Interviewer: The target is the mannitol-specific phosphotransferase enzyme IIA component from Bacillota: MKNILPIENIFLNLPVMQKEEAIYTAAEVLRKGGYVTEAYYEAMLLKEKECETYIGNGVAIPHGISHSEQEILHSGIAVLQFRTPIDYHGNAVHLVIGIAGKQQEHIAMLSQIACVLQDRENVQKIVECRSRHALAAMLHASVQEGSV

The starting nanobody, numbered sequentially along its chain, is: QVQLQESGGGLVAAGGSLRLSCAASGNISGIASVGWYRQAPGKERELVASIIFKSYIWYADSVKGRFTISRDNAKNTVYLAMASLKPEDTAVYYCAARDILLILSGGGTYDGYDYWGQGTQVTVSS

The predicted pose of the binder on its target:
């Protein structure tokens, strides 16, 4: 089973960029890791237009529109950390977490990420984190059932 | 290394049109986004239009409907067609590009991901 969040999918202290650049970067991380096809970026843009993926506390969770499951080869997550926040449709965002979930994993992954990151203290720890391994450990607990 | 060269600026009467060009050379394989910025005297530089990846296009509200950004991949050139020009459009126009592949490889510095041209003056007279 392919690792949902390898350390190679985590990028710390990225430069400020436009929202759509951040979505592209997340999609490209997932593509290079073999999680999605090149077309997944446009599926993520369509979802962003359909409804905002900002979930509060400086966190956005871009993911593909509902008819894009064929573009997902394996369930995976990309984490982009911005210590200087980016403008995400009028919201200051420090964490852009790109999500590709196959079939019924999609909703579970979105729900688990949102649940953990609604806690401001958890977000602060991740935004200040300087270790990809530590960040992965904090999020692995959030996406695995019965962990932590 | 990427070099960007703007051209097409000049003096034009209000209501007129210009087309700016941004020609890119060097190792451009990692360039995923190109934007046009402008800076009027005494003002901060502002993004007015950008094109990301294949064809995602964004415009600032102040130019929407009057400016059109486009790309000619065969010439490695991005254009800014400016119509219905107003005196407040007077500025030095810069193109800038971002190398997303360098960011993903971990090989650049924070500020090393943006490349800038030297700028071209646009002056709109009343």
């Amino acid at each position: 089973m392919k690792n949902i969040l390898p350390i190679e999918n985590i990028f710390l202290n990225l430069p400020v960029m436009q929202k759509e650049e951040a979505i592209y970067t997340a999609a490209e991380v997932l593509r290079k890791g073999g999680y999605v096809t090149e077309a997944y970026y446009e599926a993520m843009l369509l979802k962003e237009k359909e409804c905002e993926t900002y979930i509060g506390n400086g966190v956005a969770i871009p993911h593909g529109i509902s008819h894009s499951e064929q573009e997902i080869l394996h369930s995976g997550i990309a984490v982009l950390q911005f210590r200087t926040p980016i403008d995400y449709h009028g919201n200051a965002v420090h964490l852009v977490i790109g999500i590709a979930g196959k079939q019924q994993e999609h909703i579970a992954m979105l729900s688990q990420i949102a649940c953990v990151l609604q806690d401001r203290e958890n977000v602060q720890k991740i935004v200040e984190c300087r270790s990809r391994h530590a960040l992965a450990a904090m999020l692995h607990a959030s996406v695995q059932e019965g962990s932590v | 290394q990427v070099q960007l060269q703007e051209s097409g600026g000049g003096l034009v009467a209000a209501g007129g049109s210009l087309r700016l060009s941004c020609a890119a050379s060097g190792n451009i394989s990692g360039i995923a986004s190109v934007g046009w910025y402008r800076q009027a005297p005494g003002k901060e530089r502002e993004l007015v239009a950008s094109i990301i990846f294949k064809s995602y296009i964004w415009y600032a509200d102040s130019v929407k409907g009057r400016f059109t950004i486009s790309r000619d991949n065969a010439k490695n050139t991005v254009y800014l067609a400016m119509a219905s020009l107003k005196p407040e459009d007077t500025a030095v126009y810069y193109c800038a590009a971002r190398d997303i592949l360098l960011i993903l490889s971990g090989g650049g510095t924070y500020d090393g991901y943006d490349y800038w041209g030297q700028g071209t003056q646009v002056t709109v007279s009343s």

Designer: Every structure and outcome here is computed, and none rests on a measured affinity.

Interviewer: What does Ser50Asp + Ile52Phe + Leu104Tyr + Tyr113Trp do to the nanobody?

Designer: It is predicted to bind far worse, so the starting design remains our template. There, Ser50 in CDR2 hydrogen-bonds to target Gln18, and Ile52 rests against target Glu20 and Glu21. In CDR3, Leu104 meets target Phe11, Glu28 and Val29, while Tyr113 has no regular partner. The mutant cannot be placed reliably. Added charge beside the glutamates or crowding by the new rings could be responsible, but no swap is isolated.

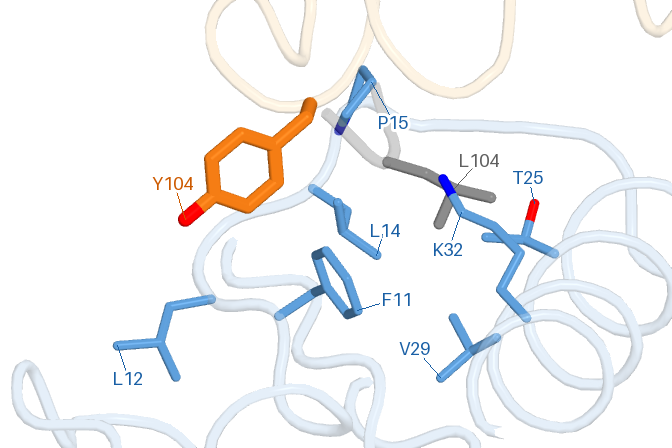
Leu104Tyr is overlaid on the template's pose near target Phe11 and Val29, with the old side chain gray, the new one orange and target residues blue. Only one of the repeated predictions is pictured each time, with dashes for its possible hydrogen bonds; the description keeps to bonds found in a majority of the models.

Interviewer: What about Lys54Glu alone?

Designer: Predicted affinity drops sharply, and the binding position becomes uncertain. The template's Lys54, in CDR2, only grazes target Glu38. Another acid might be unwelcome there, but so faint a contact does not explain so large a loss.

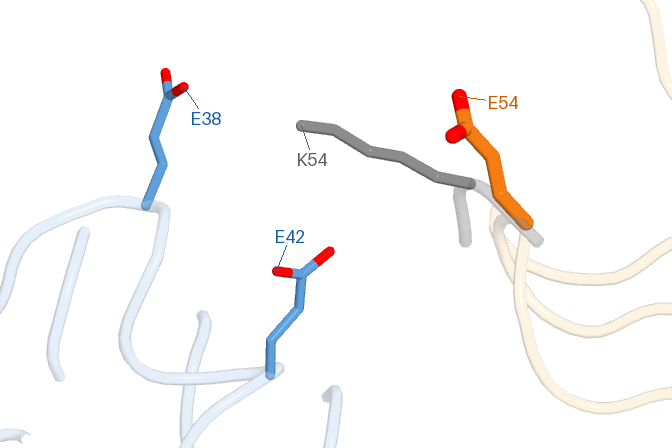
Lys54Glu is shown with target Glu38 and Glu42.

Interviewer: And Arg98Asn, in CDR3?

Designer: That is predicted to impair binding. Arg98 forms a salt bridge with target Glu21 and a hydrogen bond to the backbone of target Val16. The mutant has no dependable binding geometry. Asparagine is shorter and neutral, so it probably cannot link those partners. We keep the arginine.

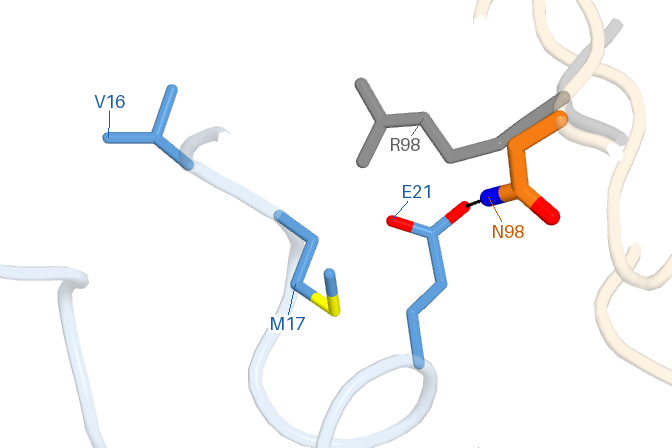
Arg98Asn is shown with target Val16, Met17 and Glu21.

Interviewer: How does Ile52Val fare?

Designer: It is predicted to bind better and becomes the template. Valine keeps isoleucine's contacts with target Glu20 and Glu21 and adds Tyr24 and Tyr41. Being a carbon smaller, it may let CDR2 settle closer to these helical residues. Binder Ser55, Leu101 and Ile103 also gain contacts with target Glu42, Lys32 and Met17, respectively. In exchange, binder Leu47 and Ser50 let go of target Gln18, and binder Tyr56 loses its hydrogen bond to target Glu20.

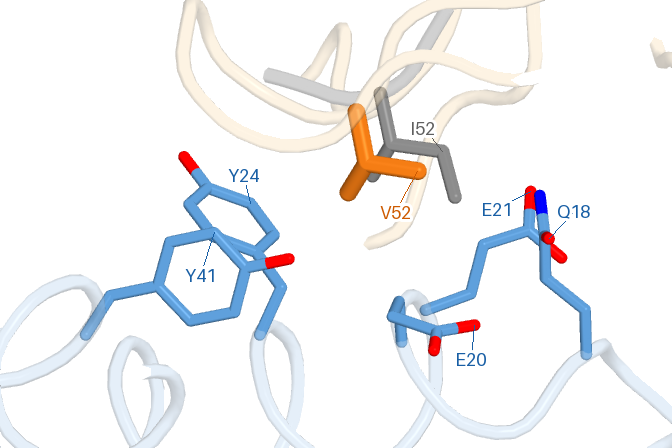
Ile52Val is shown with target Glu20, Glu21, Tyr24 and Tyr41.

Interviewer: Where does Ser55Asp + Tyr56Ser + Tyr110Gly + Gly112Pro take that template?

Designer: Predicted affinity decreases, so these swaps are dropped. Ser55 touches target Tyr41 and hydrogen-bonds to Glu42, whereas aspartate does neither, perhaps because the acids repel. Ser56 still meets target Glu20, but Gly110 gives up the tyrosine's contact with target Pro15. Position 112 stays clear of the target either way. Binder Val52 also loses target Tyr24 and Tyr41, and although binder Ser50 regains its bond to target Gln18, that apparently does not compensate. The cost cannot be assigned to one swap.

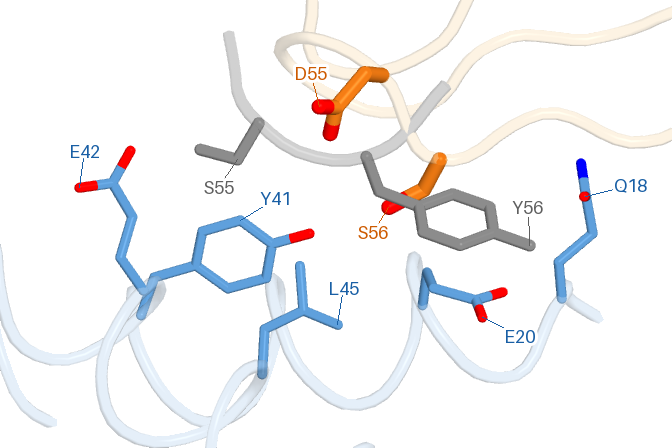
Tyr56Ser and Ser55Asp are shown with target Glu20, Tyr41 and Glu42.

Interviewer: What happens with Phe53Lys?

Designer: The mutant is predicted to bind worse. Phe53, in CDR2, lies against target Tyr24, Glu38 and Tyr41. Lysine keeps the tyrosines but loses Glu38, despite its opposite charge. Binder Val52 slips away from those tyrosines, and binder Ser55 fits less closely against target Glu42. In this particular loop, the flat ring may help seat its neighbours, and it stays in the template.

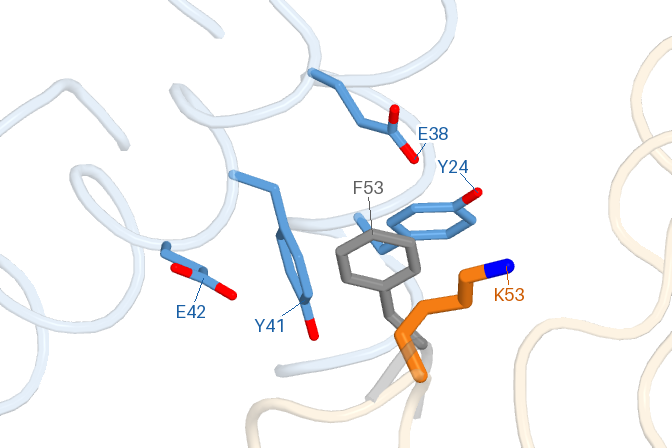
Phe53Lys is shown with target Tyr24, Glu38 and Tyr41.

Interviewer: And Ser33Ala + Tyr56Phe + Ile103Thr + Leu104Met?

Designer: Together they are predicted to impair binding severely, with no trustworthy placement. Alanine removes the hydroxyl from Ser33, a CDR1 residue that hydrogen-bonds to target Glu21. Tyr56, beside target Glu20, also loses its hydroxyl. Threonine brings polarity where Ile103 meets target Pro15 and Met17, and flexible methionine replaces Leu104 against target Phe11, Thr25 and Val29. Any of these could contribute.

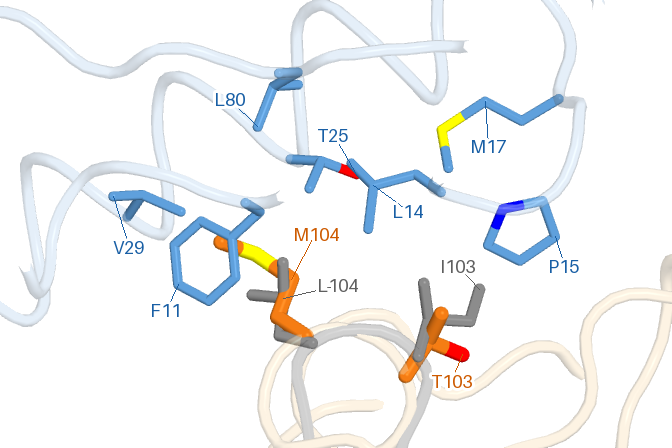
Leu104Met and Ile103Thr are overlaid on the template's pose near target Phe11, Pro15, Met17 and Val29.

Interviewer: What comes of Ala32Gly + Leu101Arg + Leu104Asp + Tyr110Val?

Designer: A large fall in predicted affinity, and again an unresolved complex. Glycine removes the methyl group that Ala32 sets against target Tyr24, and valine replaces the Tyr110 ring at target Pro15. Arginine puts positive charge where Leu101 meets target Lys32, while aspartate puts negative charge where Leu104 meets greasy target Phe11 and Val29. Both charges look poorly matched, though neither is tested alone.

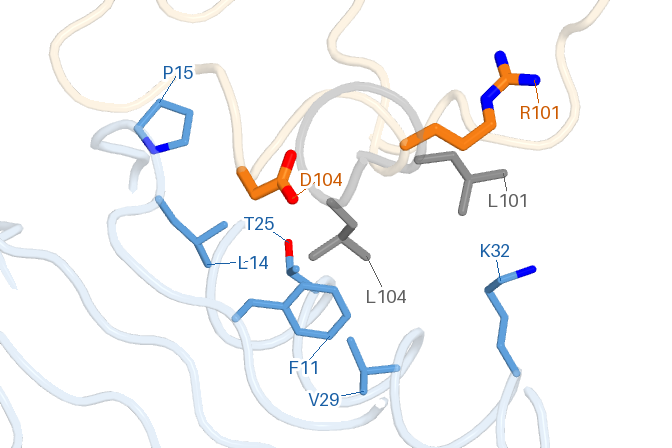
Leu104Asp and Leu101Arg are overlaid on the template's pose near target Phe11, Val29 and Lys32.

Interviewer: How about Val52Ile + Phe53Gly + Arg98Gln + Ile103Leu?

Designer: This mutant is predicted to bind much worse, and its position is unclear. It reverses the earlier valine swap, removes the Phe53 ring from target Tyr24 and Tyr41, and reshapes the side chain facing target Pro15 and Met17. Glutamine also cannot form the salt bridge from Arg98 to target Glu21. That echoes Arg98Asn, but the other swaps may share the blame.

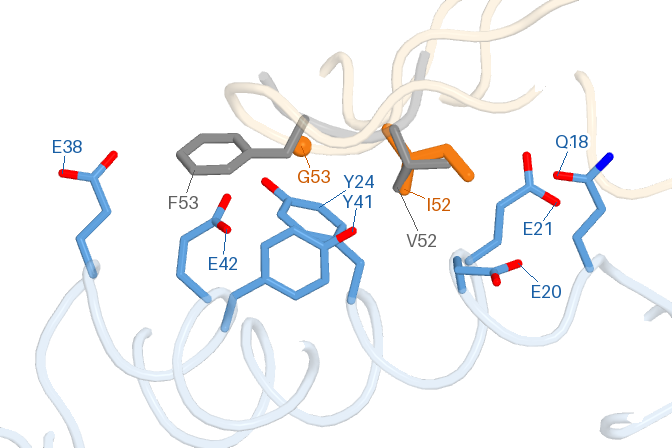
Val52Ile and Phe53Gly are shown with target Glu20, Glu21, Tyr24 and Tyr41.

Interviewer: What does Lys54Gly do?

Designer: On this template, it is predicted to impair binding greatly, leaving no reliable arrangement of the complex. Lys54 merely brushes target Glu42, so contacts offer little explanation. Glycine adds no negative charge, which means repulsion cannot account for both swaps here. The position may instead influence the shape of CDR2, depending on its neighbours.

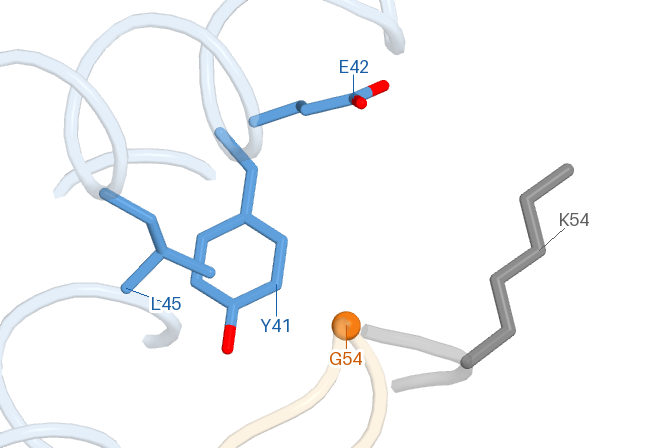
Lys54Gly is shown with target Tyr41, Glu42 and Leu45.

Interviewer: And Ile100His, back in CDR3?

Designer: Predicted affinity decreases steeply. Ile100 nestles against target Tyr24 and Glu28, while the histidine mutant finds no convincing fit. A flat, polar ring is probably a poor substitute for a branched hydrocarbon against that helix.

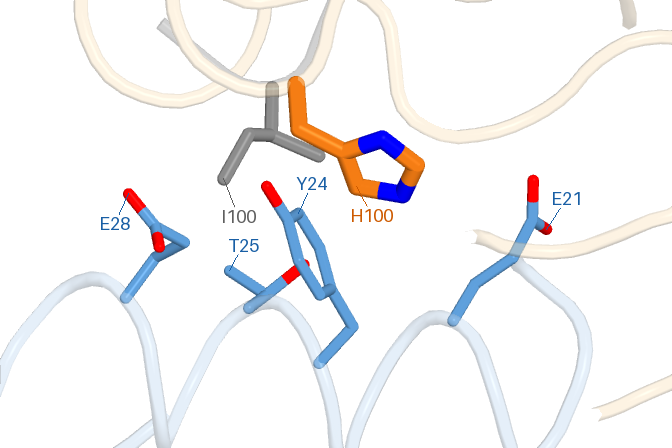
Ile100His is shown with target Tyr24, Thr25 and Glu28.

Interviewer: What is the result for Ser33Tyr?

Designer: It is predicted to bind far worse. Ser33 sits against target Glu21 and hydrogen-bonds to it. Tyrosine has a hydroxyl too, but holds it much farther from the backbone on a bulky ring. The mutant's geometry is uncertain, so I can only infer that this spot needs a short hydrogen-bond donor.

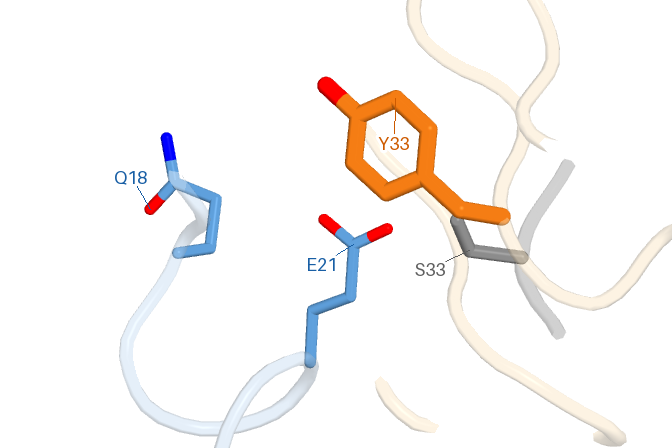
Ser33Tyr is shown with target Gln18 and Glu21.

Interviewer: And next door, Ala32Phe?

Designer: That is predicted to improve binding greatly, giving a new template. Alanine touches only target Tyr24, whereas phenylalanine reaches Glu21 as well. The ring probably fills space that a methyl group leaves open, covering more of the helix. CDR3 adjusts too: Ile100 trades target Glu28 for Thr25, Leu101 leaves target Lys32, and Leu104 leaves Thr25. Those contacts appear dispensable here.

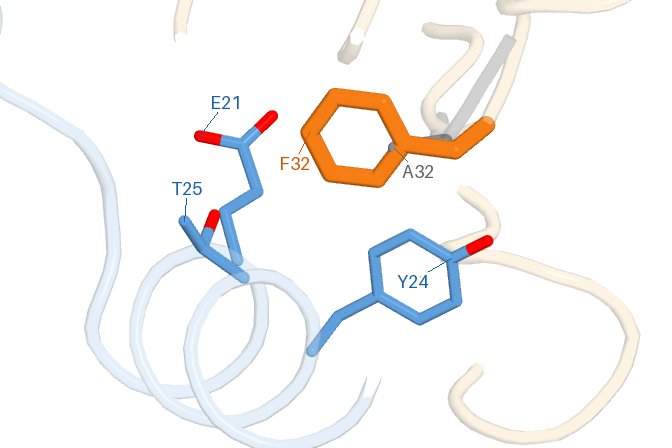
Ala32Phe is shown with target Glu21, Tyr24 and Thr25.

Interviewer: What about Phe53Lys + Lys54Gly + Tyr56Pro + Ile103Val?

Designer: Predicted affinity increases, and all of these swaps enter the template. Lys53 keeps target Tyr24 and Tyr41 but loses Glu38. Gly54 and Pro56 make no lasting contact, giving up a faint touch on target Glu38 and the contact with Glu20, respectively. Val103 retains target Pro15 but not Met17. Binder Ser55 loosens against target Tyr41 and Glu42, and binder Arg98 leaves Met17. Meanwhile, binder Ile57 gains target Gln18 and Glu20, and binder Ile100 recovers target Glu28.

Phe53Lys and Lys54Gly are each predicted to impair binding alone on the previous template, so context matters. Glycine and proline may reshape CDR2 to bring Ile57 in, and Phe32 is now present, but no single swap can take the credit.

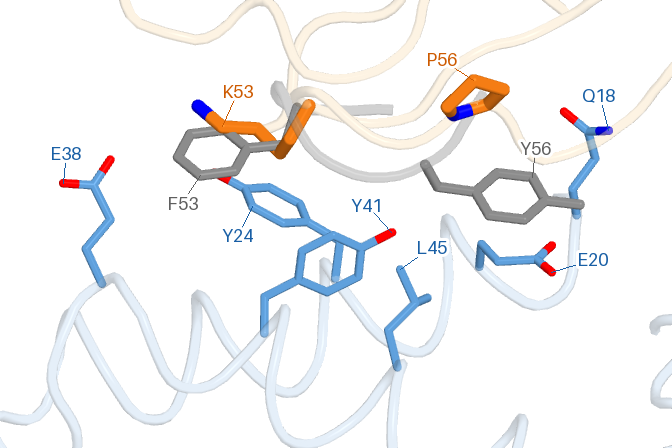
Phe53Lys and Tyr56Pro are shown with target Gln18, Glu20, Tyr24 and Tyr41.

Interviewer: How does Thr109Asp turn out?

Designer: It is predicted to bind worse, so threonine stays. Either residue at this CDR3 position only skims target Pro15, but binder Asp111 loses its contact with target Val16. A second negative charge near Asp111 may disturb the loop.

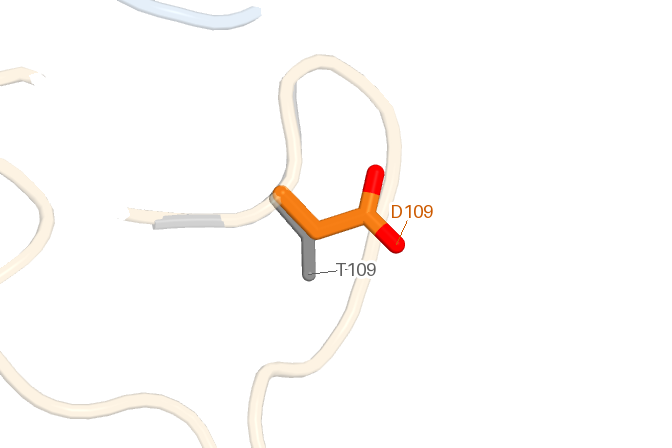
Thr109Asp is shown with no target residue close enough to draw.

Interviewer: Which design comes out best overall?

Designer: The one carrying Ala32Phe + Ile52Val + Phe53Lys + Lys54Gly + Tyr56Pro + Ile103Val. It is predicted to bind far better than the start, with a confidently modelled interface: QVQLQESGGGLVAAGGSLRLSCAASGNISGIFSVGWYRQAPGKERELVASIVKGSPIWYADSVKGRFTISRDNAKNTVYLAMASLKPEDTAVYYCAARDILLVLSGGGTYDGYDYWGQGTQVTVSS

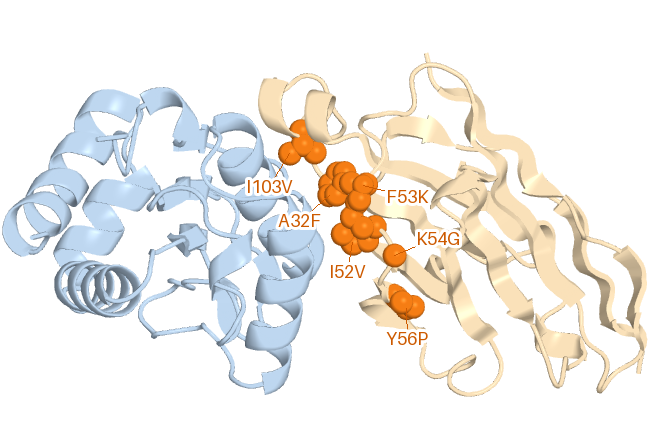
The final complex shows the target in pale blue, the binder in pale orange and side chains that differ from the start as orange spheres.

Interviewer: So what does this target want from a binder?

Designer: The predictions favor surrounding target Glu21 and Tyr24. On the binder, that means an aromatic ring at 32, a small hydroxyl at 33, compact valine at 52, a branched hydrocarbon at 100, and Arg98 linking target Glu21 to the Val16 backbone.

Farther out, the modelled interface uses hydrophobic Val103 against target Pro15, Leu104 against target Phe11 and Val29, and Ile57 against target Gln18 and Glu20. Binder Ser50 and Ser55 hydrogen-bond to target Gln18 and Glu42, respectively, while binder Tyr110 bonds to target Thr84 and, backbone to backbone, Val16. Support for these outer positions comes only from contacts and combined swaps.

The predictions argue against bulk at binder position 33, a neutral amide at 98, histidine at 100, and acids at 54 or 109. They favor lysine at 53 and glycine at 54 only in combination with Pro56 and Val103, on the template that carries Phe32.